Minibinder design against FdxN element excision controlling factor protein

The target is the FdxN element excision controlling factor protein from an unclassified Limnothrix, possibly a single domain of it.

Target sequence: MEKLATYRQYVKEVLNDFCEFRRNASIRPEARAIAVNPIFDEANDRYAVVIDGWTTKRRDYGLIMHIDIKSSSPEDAKIWVQYNGTEVEIVQQLLDLGVPKEDLVLGYHHPSIRSFTEFALG

Starting binder sequence: MVREFELRYGDAIFYYVVDDDDPEAKVYDSNDRFVMIIDRGRVYDAELRREGDYHVIDFYLERNGRRYLLSVFLDGNRIVDQKYRELR

A model of the two together, with the target as the first chain:
């Protein structure tokens, strides 16, 4: 399987695992009323999770995960972790699936500080 | 039981809401806008501090009998970095 196809599978797996865990974990009706929506633009390799709901007093709405895959070819792809509004260690999950650090970009870091990590510059 | 806590440092205010019946916490800014969810851990303490140009919330979590520190770096209500480690 080409690298790009493998990374698409990994990214969808990580994001869908979060959504499935969220949907199955709550014992309270109002927590189950909060939708966890994967929004996958697979043609452009943009993958996101949005929550959408209400508590009694507040709007629980927002982008909580965002990952892009950027590639010049099927064999030259990098995974950009753009946002994580949860405690879930999605970078570590991708590492555990076998994504090497040189193919992972911490997109939530300013470009000037990426050179101080072992992760890809871009 | 749902409990709400205020975090204050100078003029910055955040709220976090915990649920005794479901191991989740939700974080909101001073305008009640959603900031983040902690879905897999019970928050037993939190502190707000400033580090450089960012506000940082340190969440103390318990999960499966182990304790963790989650440090969430914020520019306004946007998360710009997170650091997560087990406490001993």
């Amino acid at each position: 399987m080409e690298k790009l196809a493998t990374y698409r599978q990994y990214v969808k797996e990580v994001l869908n695992d979060f959504c499935e865990f969220r949907r199955n974990a709550s014992i309270r009706p109002e927590a189950r009323a909060i939708a966890v929506n994967p929004i996958f633009d697979e043609a452009n390799d943009r993958y996101a999770v949005v929550i959408d709901g209400w508590t009694t007093k507040r709007r629980d709405y927002g982008l909580i995960m965002h990952i892009d895959i950027k590639s010049s070819s099927p064999e030259d792809a990098k995974i950009w972790v753009q946002y994580n509004g949860t405690e879930v260690e999605i970078v570590q999950q991708l590492l555990d699936l076998g994504v090497p650090k040189e193919d992972l970009v911490l997109g939530y870091h300013h470009p000037s500080i990426r050179s101080f990590t072992e992760f890809a510059l871009g | 039981m749902v409990r709400e806590f205020e975090l204050r440092y100078g003029d910055a205010i955040f709220y976090y809401v915990v649920d005794d019946d479901d191991p989740e916490a939700k974080v909101y800014d001073s305008n009640d806008r959603f900031v983040m969810i902690i879905d897999r851990g019970r928050v037993y303490d939190a502190e707000l501090r400033r580090e450089g140009d960012y506000h940082v919330i340190d969440f103390y979590l318990e999960r499966n009998g182990r304790r963790y520190l989650l440090s969430v770096f914020l520019d306004g209500n946007r998360i710009v970095d997170q650091k997560y480690r087990e406490l001993r």

All structures and binding outcomes here come from prediction, not measurement.

Consider E4->D and M36->L, both on binder strands. Relative to the parent, the best design so far, predicted affinity is sharply lowered. D4 keeps the salt bridge to target R58, and L36 still lies against target G85 and T86. Binder I37 gains a backbone hydrogen bond to target E87, while binder D39 comes close to that same acid. Repulsion may contribute, but the loss cannot be assigned to either swap.

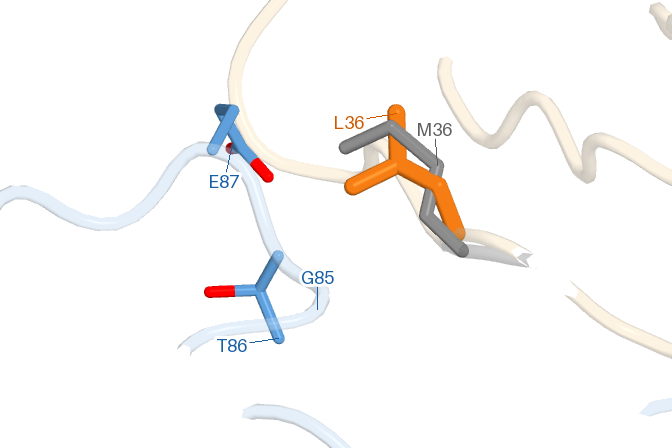
M36->L beside target G85, T86 and E87, with the old side chain gray, the new one orange and the target's residues blue. Only one of the repeated predictions is pictured each time, with dashes for its possible hydrogen bonds; the discussion ignores those that don't recur across predictions.

Against the target, the form with N77->M and R78->M, in a binder loop and the strand after it, is predicted to perform far worse than the parent. Both original residues only graze target Y83, and the variant has no reliable bound pose. Such light contacts do not explain the loss.

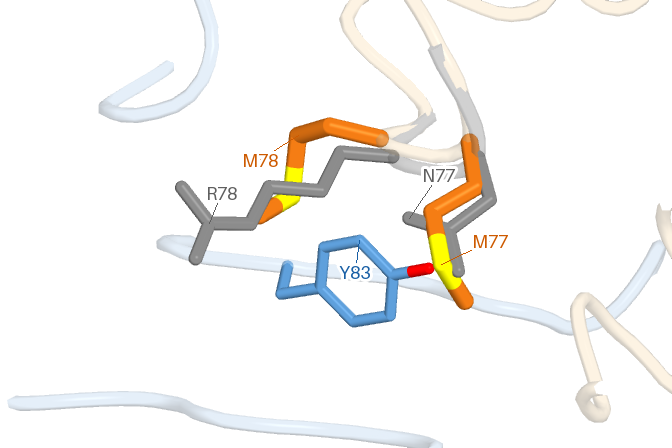
N77->M and R78->M near target Y83.

Judged against the parent, the hold of the I79->V variant is predicted to be neither firmer nor looser. Valine, one carbon smaller and equally suited to a strand, keeps the backbone hydrogen bond to target Y83 and the packing on Y83 and G85. The starting design remains the parent.

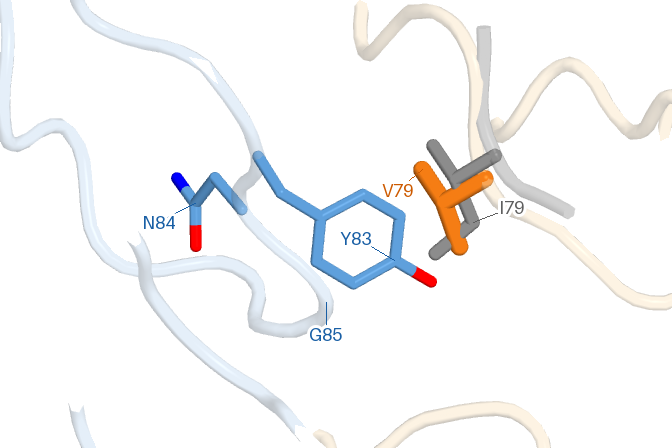
I79->V with target Y83, N84 and G85.

With R40->E installed in a loop, the binder is expected to prove far inferior. R40 rests against target F21, E87 and V88 and makes a backbone hydrogen bond to E87. The variant cannot be placed with confidence, plausibly because it brings a negative charge next to E87.

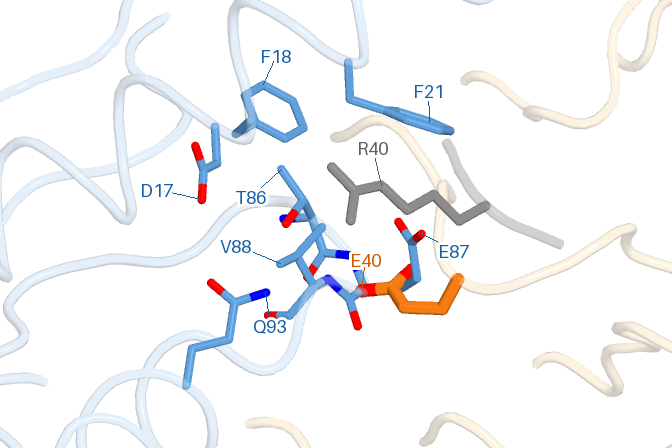
R40->E laid onto the parent's pose, among target residues including F21, E87 and V88.

Carrying Q82->E on a strand, the binder is predicted to bind far worse than the parent. Q82 hydrogen-bonds to the backbone of target N84 and T86, whereas the variant yields no trustworthy pose. Glutamate has nearly the same shape but lacks the amide's donor hydrogens, which this stretch of backbone probably needs.

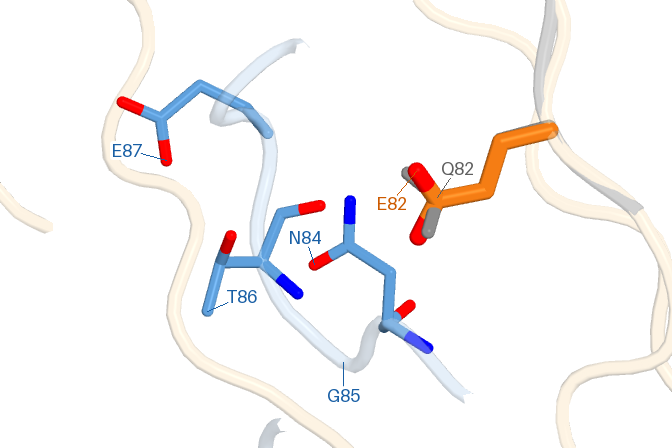
Q82->E laid onto the parent's pose, beside target N84, G85, T86 and E87.

Consider the loop swap D21->E together with I79->V. Predicted affinity is neither raised nor lowered. Binder D21 only brushes target I27 and R28, and the longer E21 reaches R28 for a salt bridge. V79 keeps its contacts with target Y83 but leaves G85. The added ion pair brings no net gain in this combination, and neither swap is kept.

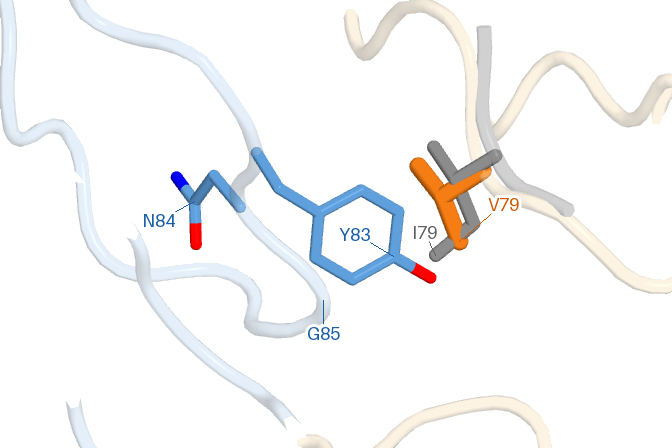
I79->V beside target Y83, N84 and G85.

Against the target, the D22->S form performs on a par with the parent in the prediction. Binder D22, in a loop, skims target A25, S26, R28 and A31, and serine skims only R28. Binder I37 also loses its packing on target T86. The acid seems dispensable, and the parent stays.

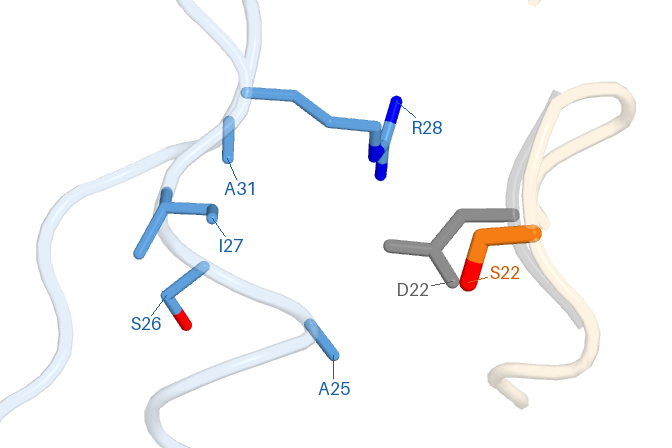
D22->S near target A25, S26, R28 and A31.

Judged against the parent, the variant with the strand swaps M36->F and Y84->R has a firmer predicted hold. F36 covers target G85 and T86 as methionine did and extends to E87. Binder Y84 simply packed on target E89, while R84 adds a salt bridge to it and a hydrogen bond to the E87 backbone. Binder I37 also pairs with that backbone. A flat ring over a glycine and a cation beside acids both make chemical sense, but their effects are not separated here. Both swaps enter the new parent.

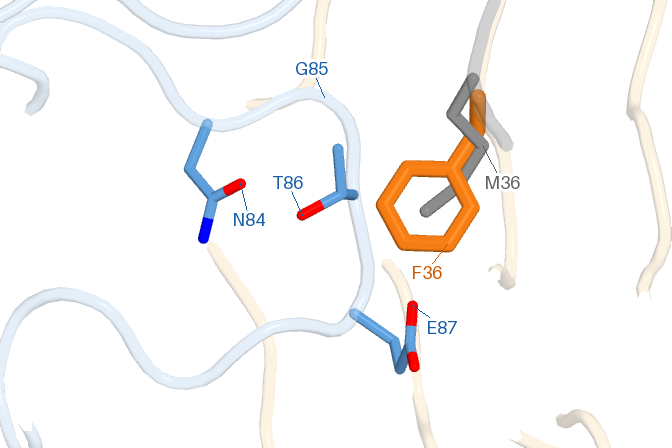
M36->F against target N84, G85, T86 and E87.

With D39->T installed in a loop, the binder is expected to prove superior. D39 packs on target F18 and F21 and forms a salt bridge with target R22. T39 gives up F21 and R22, keeps F18 and the backbone hydrogen bond to target E87, and adds a further hydrogen bond to E87. A neutral hydroxyl probably suits this acidic neighbor better than a carboxylate does. This variant becomes the parent.

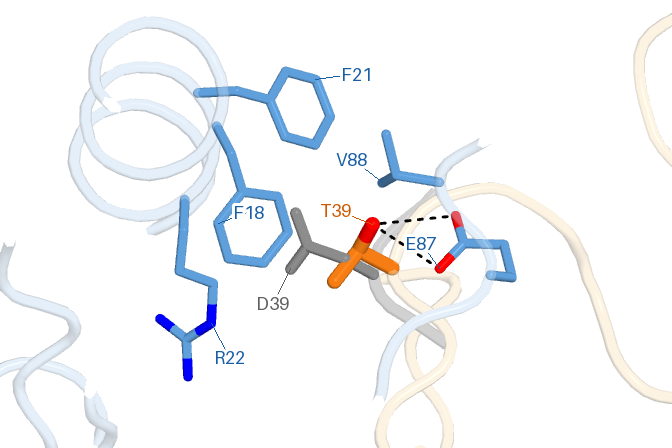
D39->T among target F18, F21, R22 and E87.

Carrying F36->R, the binder is predicted to bind far worse than the parent. Arginine still lies on target G85 and T86 and hydrogen-bonds to the T86 backbone, but the ring's contact with E87 is gone. Binder I37 and Q82 lose hydrogen bonds to the backbone of target E87 and N84 respectively, and binder R84 lifts off target E89. The charged chain appears to unsettle its neighbors, and new packing by binder R40 on target E87 and V88 does not compensate.

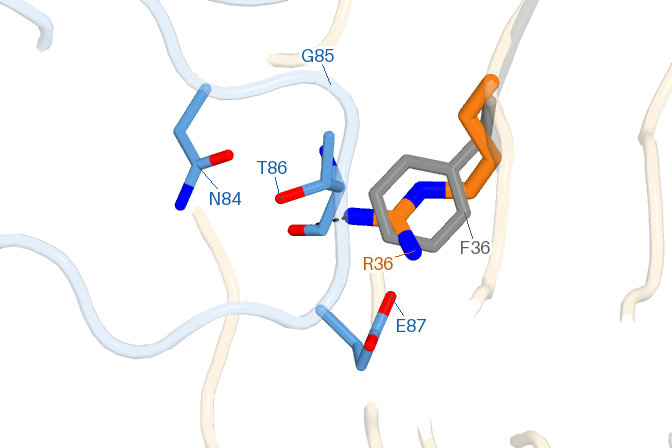
F36->R against target N84, G85, T86 and E87.

Consider K26->R on a strand with R40->N. Relative to the parent, computed affinity is essentially unchanged. Binder R26 preserves the salt bridge to target D60, though it approaches the like-charged target R28. N40 retains the packing on target F21 and the backbone hydrogen bond to E87, suggesting that position 40 can manage without a positive charge. Neither swap is carried forward.

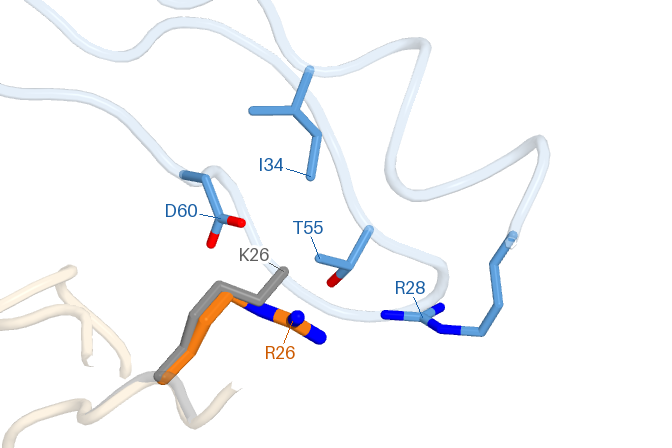
K26->R with target R28, I34, T55 and D60.

Against the target, the I79->V form of the current parent is predicted to perform better. Both residues pack on target Y83 and make a backbone hydrogen bond to it, and the only contact gained is distant, binder K26 settling on target D60. The contacts do not explain the gain. The swap made no difference earlier, so its value may depend on the changes adopted since. V79 joins the parent.

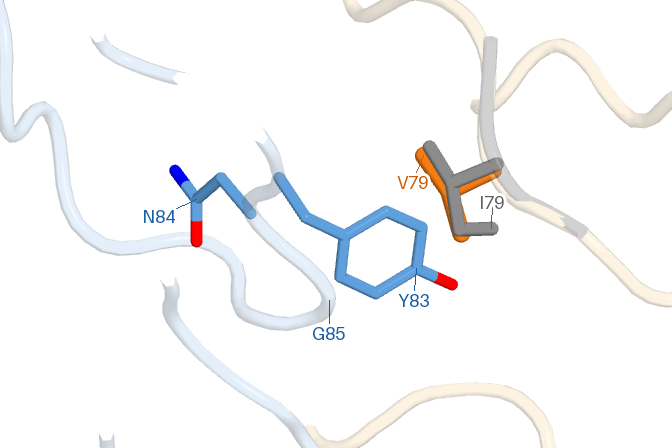
I79->V next to target Y83, N84 and G85.

Judged against the parent, the E4->K variant's modelled hold is looser. Binder E4 forms salt bridges with target K57 and R58, and lysine replaces these with a like charge near R58. Attraction turning to repulsion is the likely cause, and a new contact between binder P23 and target A25 does not offset it.

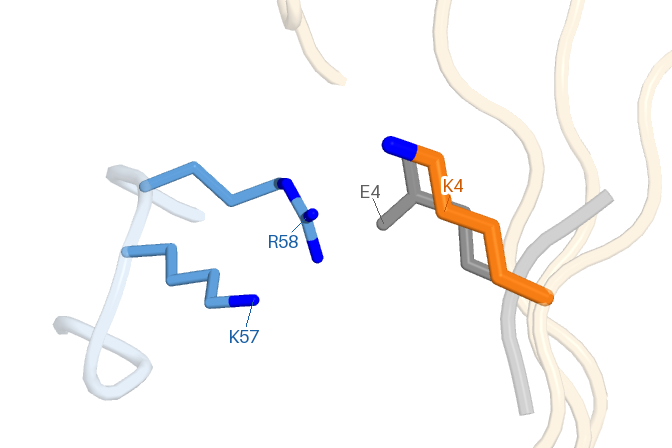
E4->K facing target K57 and R58.

With E4->Y installed, the binder is expected to prove inferior. Tyrosine loses the salt bridges and hardly reaches target R58, while binder K26 moves near the like-charged target R22. Since a neutral residue also costs predicted affinity, the glutamate's attraction seems to matter in its own right.

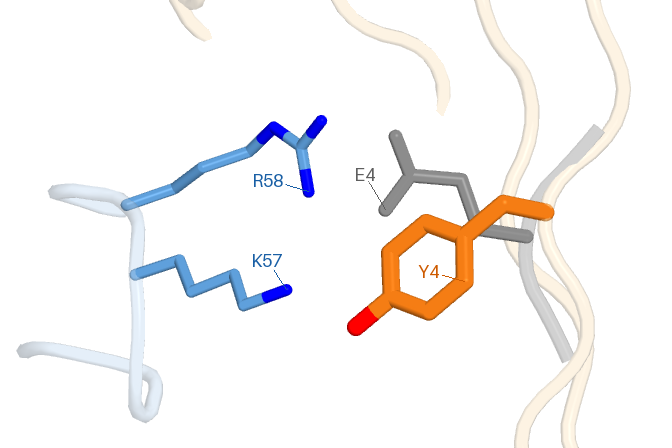
E4->Y facing target K57 and R58.

Carrying R40->K, the binder is predicted to bind like the parent. Lysine keeps the contact with target F21 and the backbone hydrogen bond to E87, neither of which appears to need arginine's guanidinium group. Binder K26 again nears target R22, here at no evident cost. R40 stays.

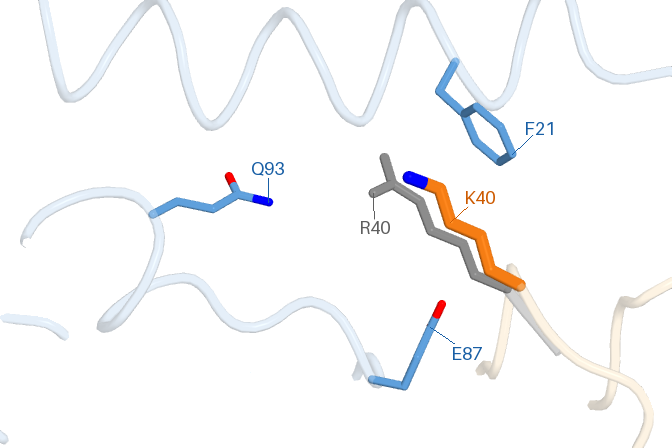
R40->K with target F21, E87 and Q93.

Consider D22->N. Predicted affinity is neither raised nor lowered. Where aspartate only grazed the target, asparagine hydrogen-bonds to the backbone of target S26 and I27 and packs on S26 and A31. Binder K26 meanwhile loses its packing on target D60. As with serine, changing this peripheral residue makes little difference, and the parent stands.

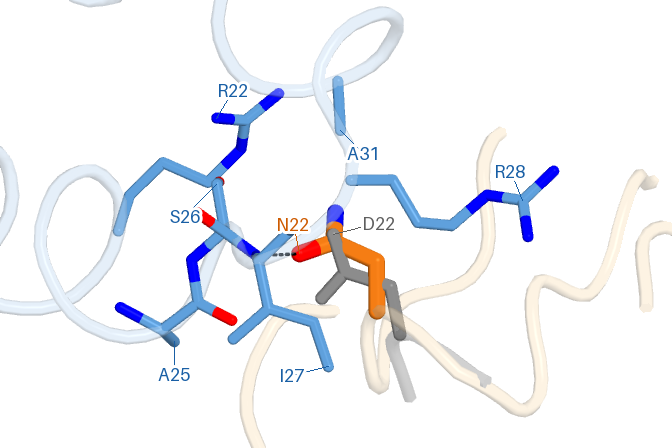
D22->N beside target A25, S26, I27, R28 and A31.

Against the target, the form with E4->V and R40->Q is predicted to perform far worse than the parent. V4 forfeits the salt bridges to target K57 and R58 and makes only faint contact with R58. Q40 keeps arginine's contacts with target F21 and E87. The earlier rounds point toward position 4, but neither swap is tested alone.

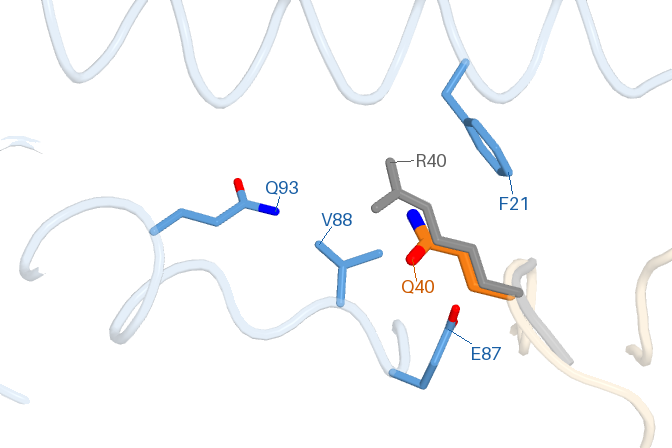
R40->Q with target F21, E87, V88 and Q93.

Judged against the parent, the hold of the variant with the strand swap Y28->Q is predicted to be far looser. Binder Y28 packs on target R58 and D60 and hydrogen-bonds to D60. Glutamine hydrogen-bonds to both but packs only on R58. Binder E4 loses its salt bridge to target K57, while binder D22 gains contact with target R28. The broad ring probably provides support that an extra hydrogen bond cannot replace.

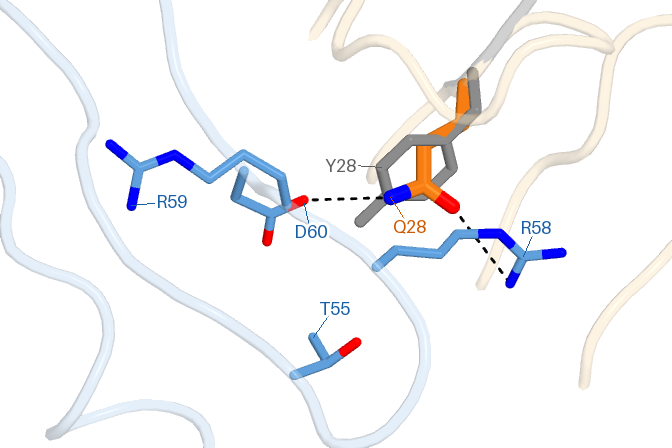
Y28->Q among target T55, R58, R59 and D60.

With R84->L installed, the binder is expected to prove equivalent. R84 hydrogen-bonds to the backbone of target E87 and packs on E89, whereas leucine scarcely meets either. Binder I37 loses its backbone pairing with E87, and binder Q82 gains packing on target N84. This tolerance hints that F36 mattered more in the earlier paired gain, though F36 was never introduced alone. The swap is not kept.

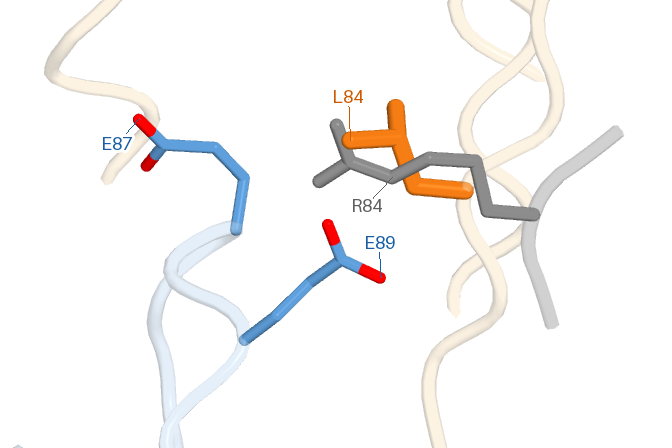
R84->L near target E87 and E89.

The best design carries M36->F, D39->T, I79->V and Y84->R. It is predicted to bind far better than the starting design, with a confidently modelled interface.

Final binder sequence: MVREFELRYGDAIFYYVVDDDDPEAKVYDSNDRFVFIITRGRVYDAELRREGDYHVIDFYLERNGRRYLLSVFLDGNRVVDQKRRELR

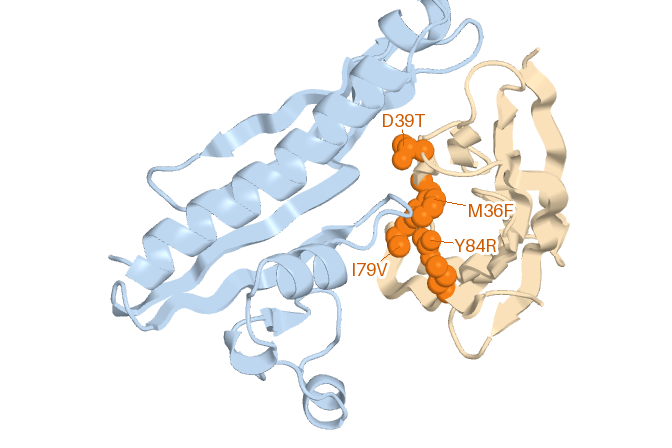
The whole final complex, with the target pale blue, the binder pale orange and the side chains that differ from the start as orange spheres.

The predictions favor a binder that follows the target's Y83 to E89 stretch closely. Binder positions 37, 39, 40 and 79 make backbone hydrogen bonds there. The favored side chains are an aromatic ring at 36 over target G85 to E87, threonine at 39 beside E87, an amide donor at 82 and, in the later background, valine at 79 against target Y83.

At the target's K57, R58 and D60, the predictions favor glutamate at binder position 4 and tyrosine at 28, with lysine or arginine at 26. Binder D32 pairs with target R58, F34 packs on target I51, D60 and I64, and D19 and E24 pair with target R28 and R22, though none of these binder residues was varied.

Binder positions 22 and 84 accept some variety, as does 40 with arginine, lysine or apparently asparagine. The predictions argue against acids at 39, 40 or 82, arginine at 36, giving up the glutamate at 4 or the ring at 28, and methionines at 77 and 78 together.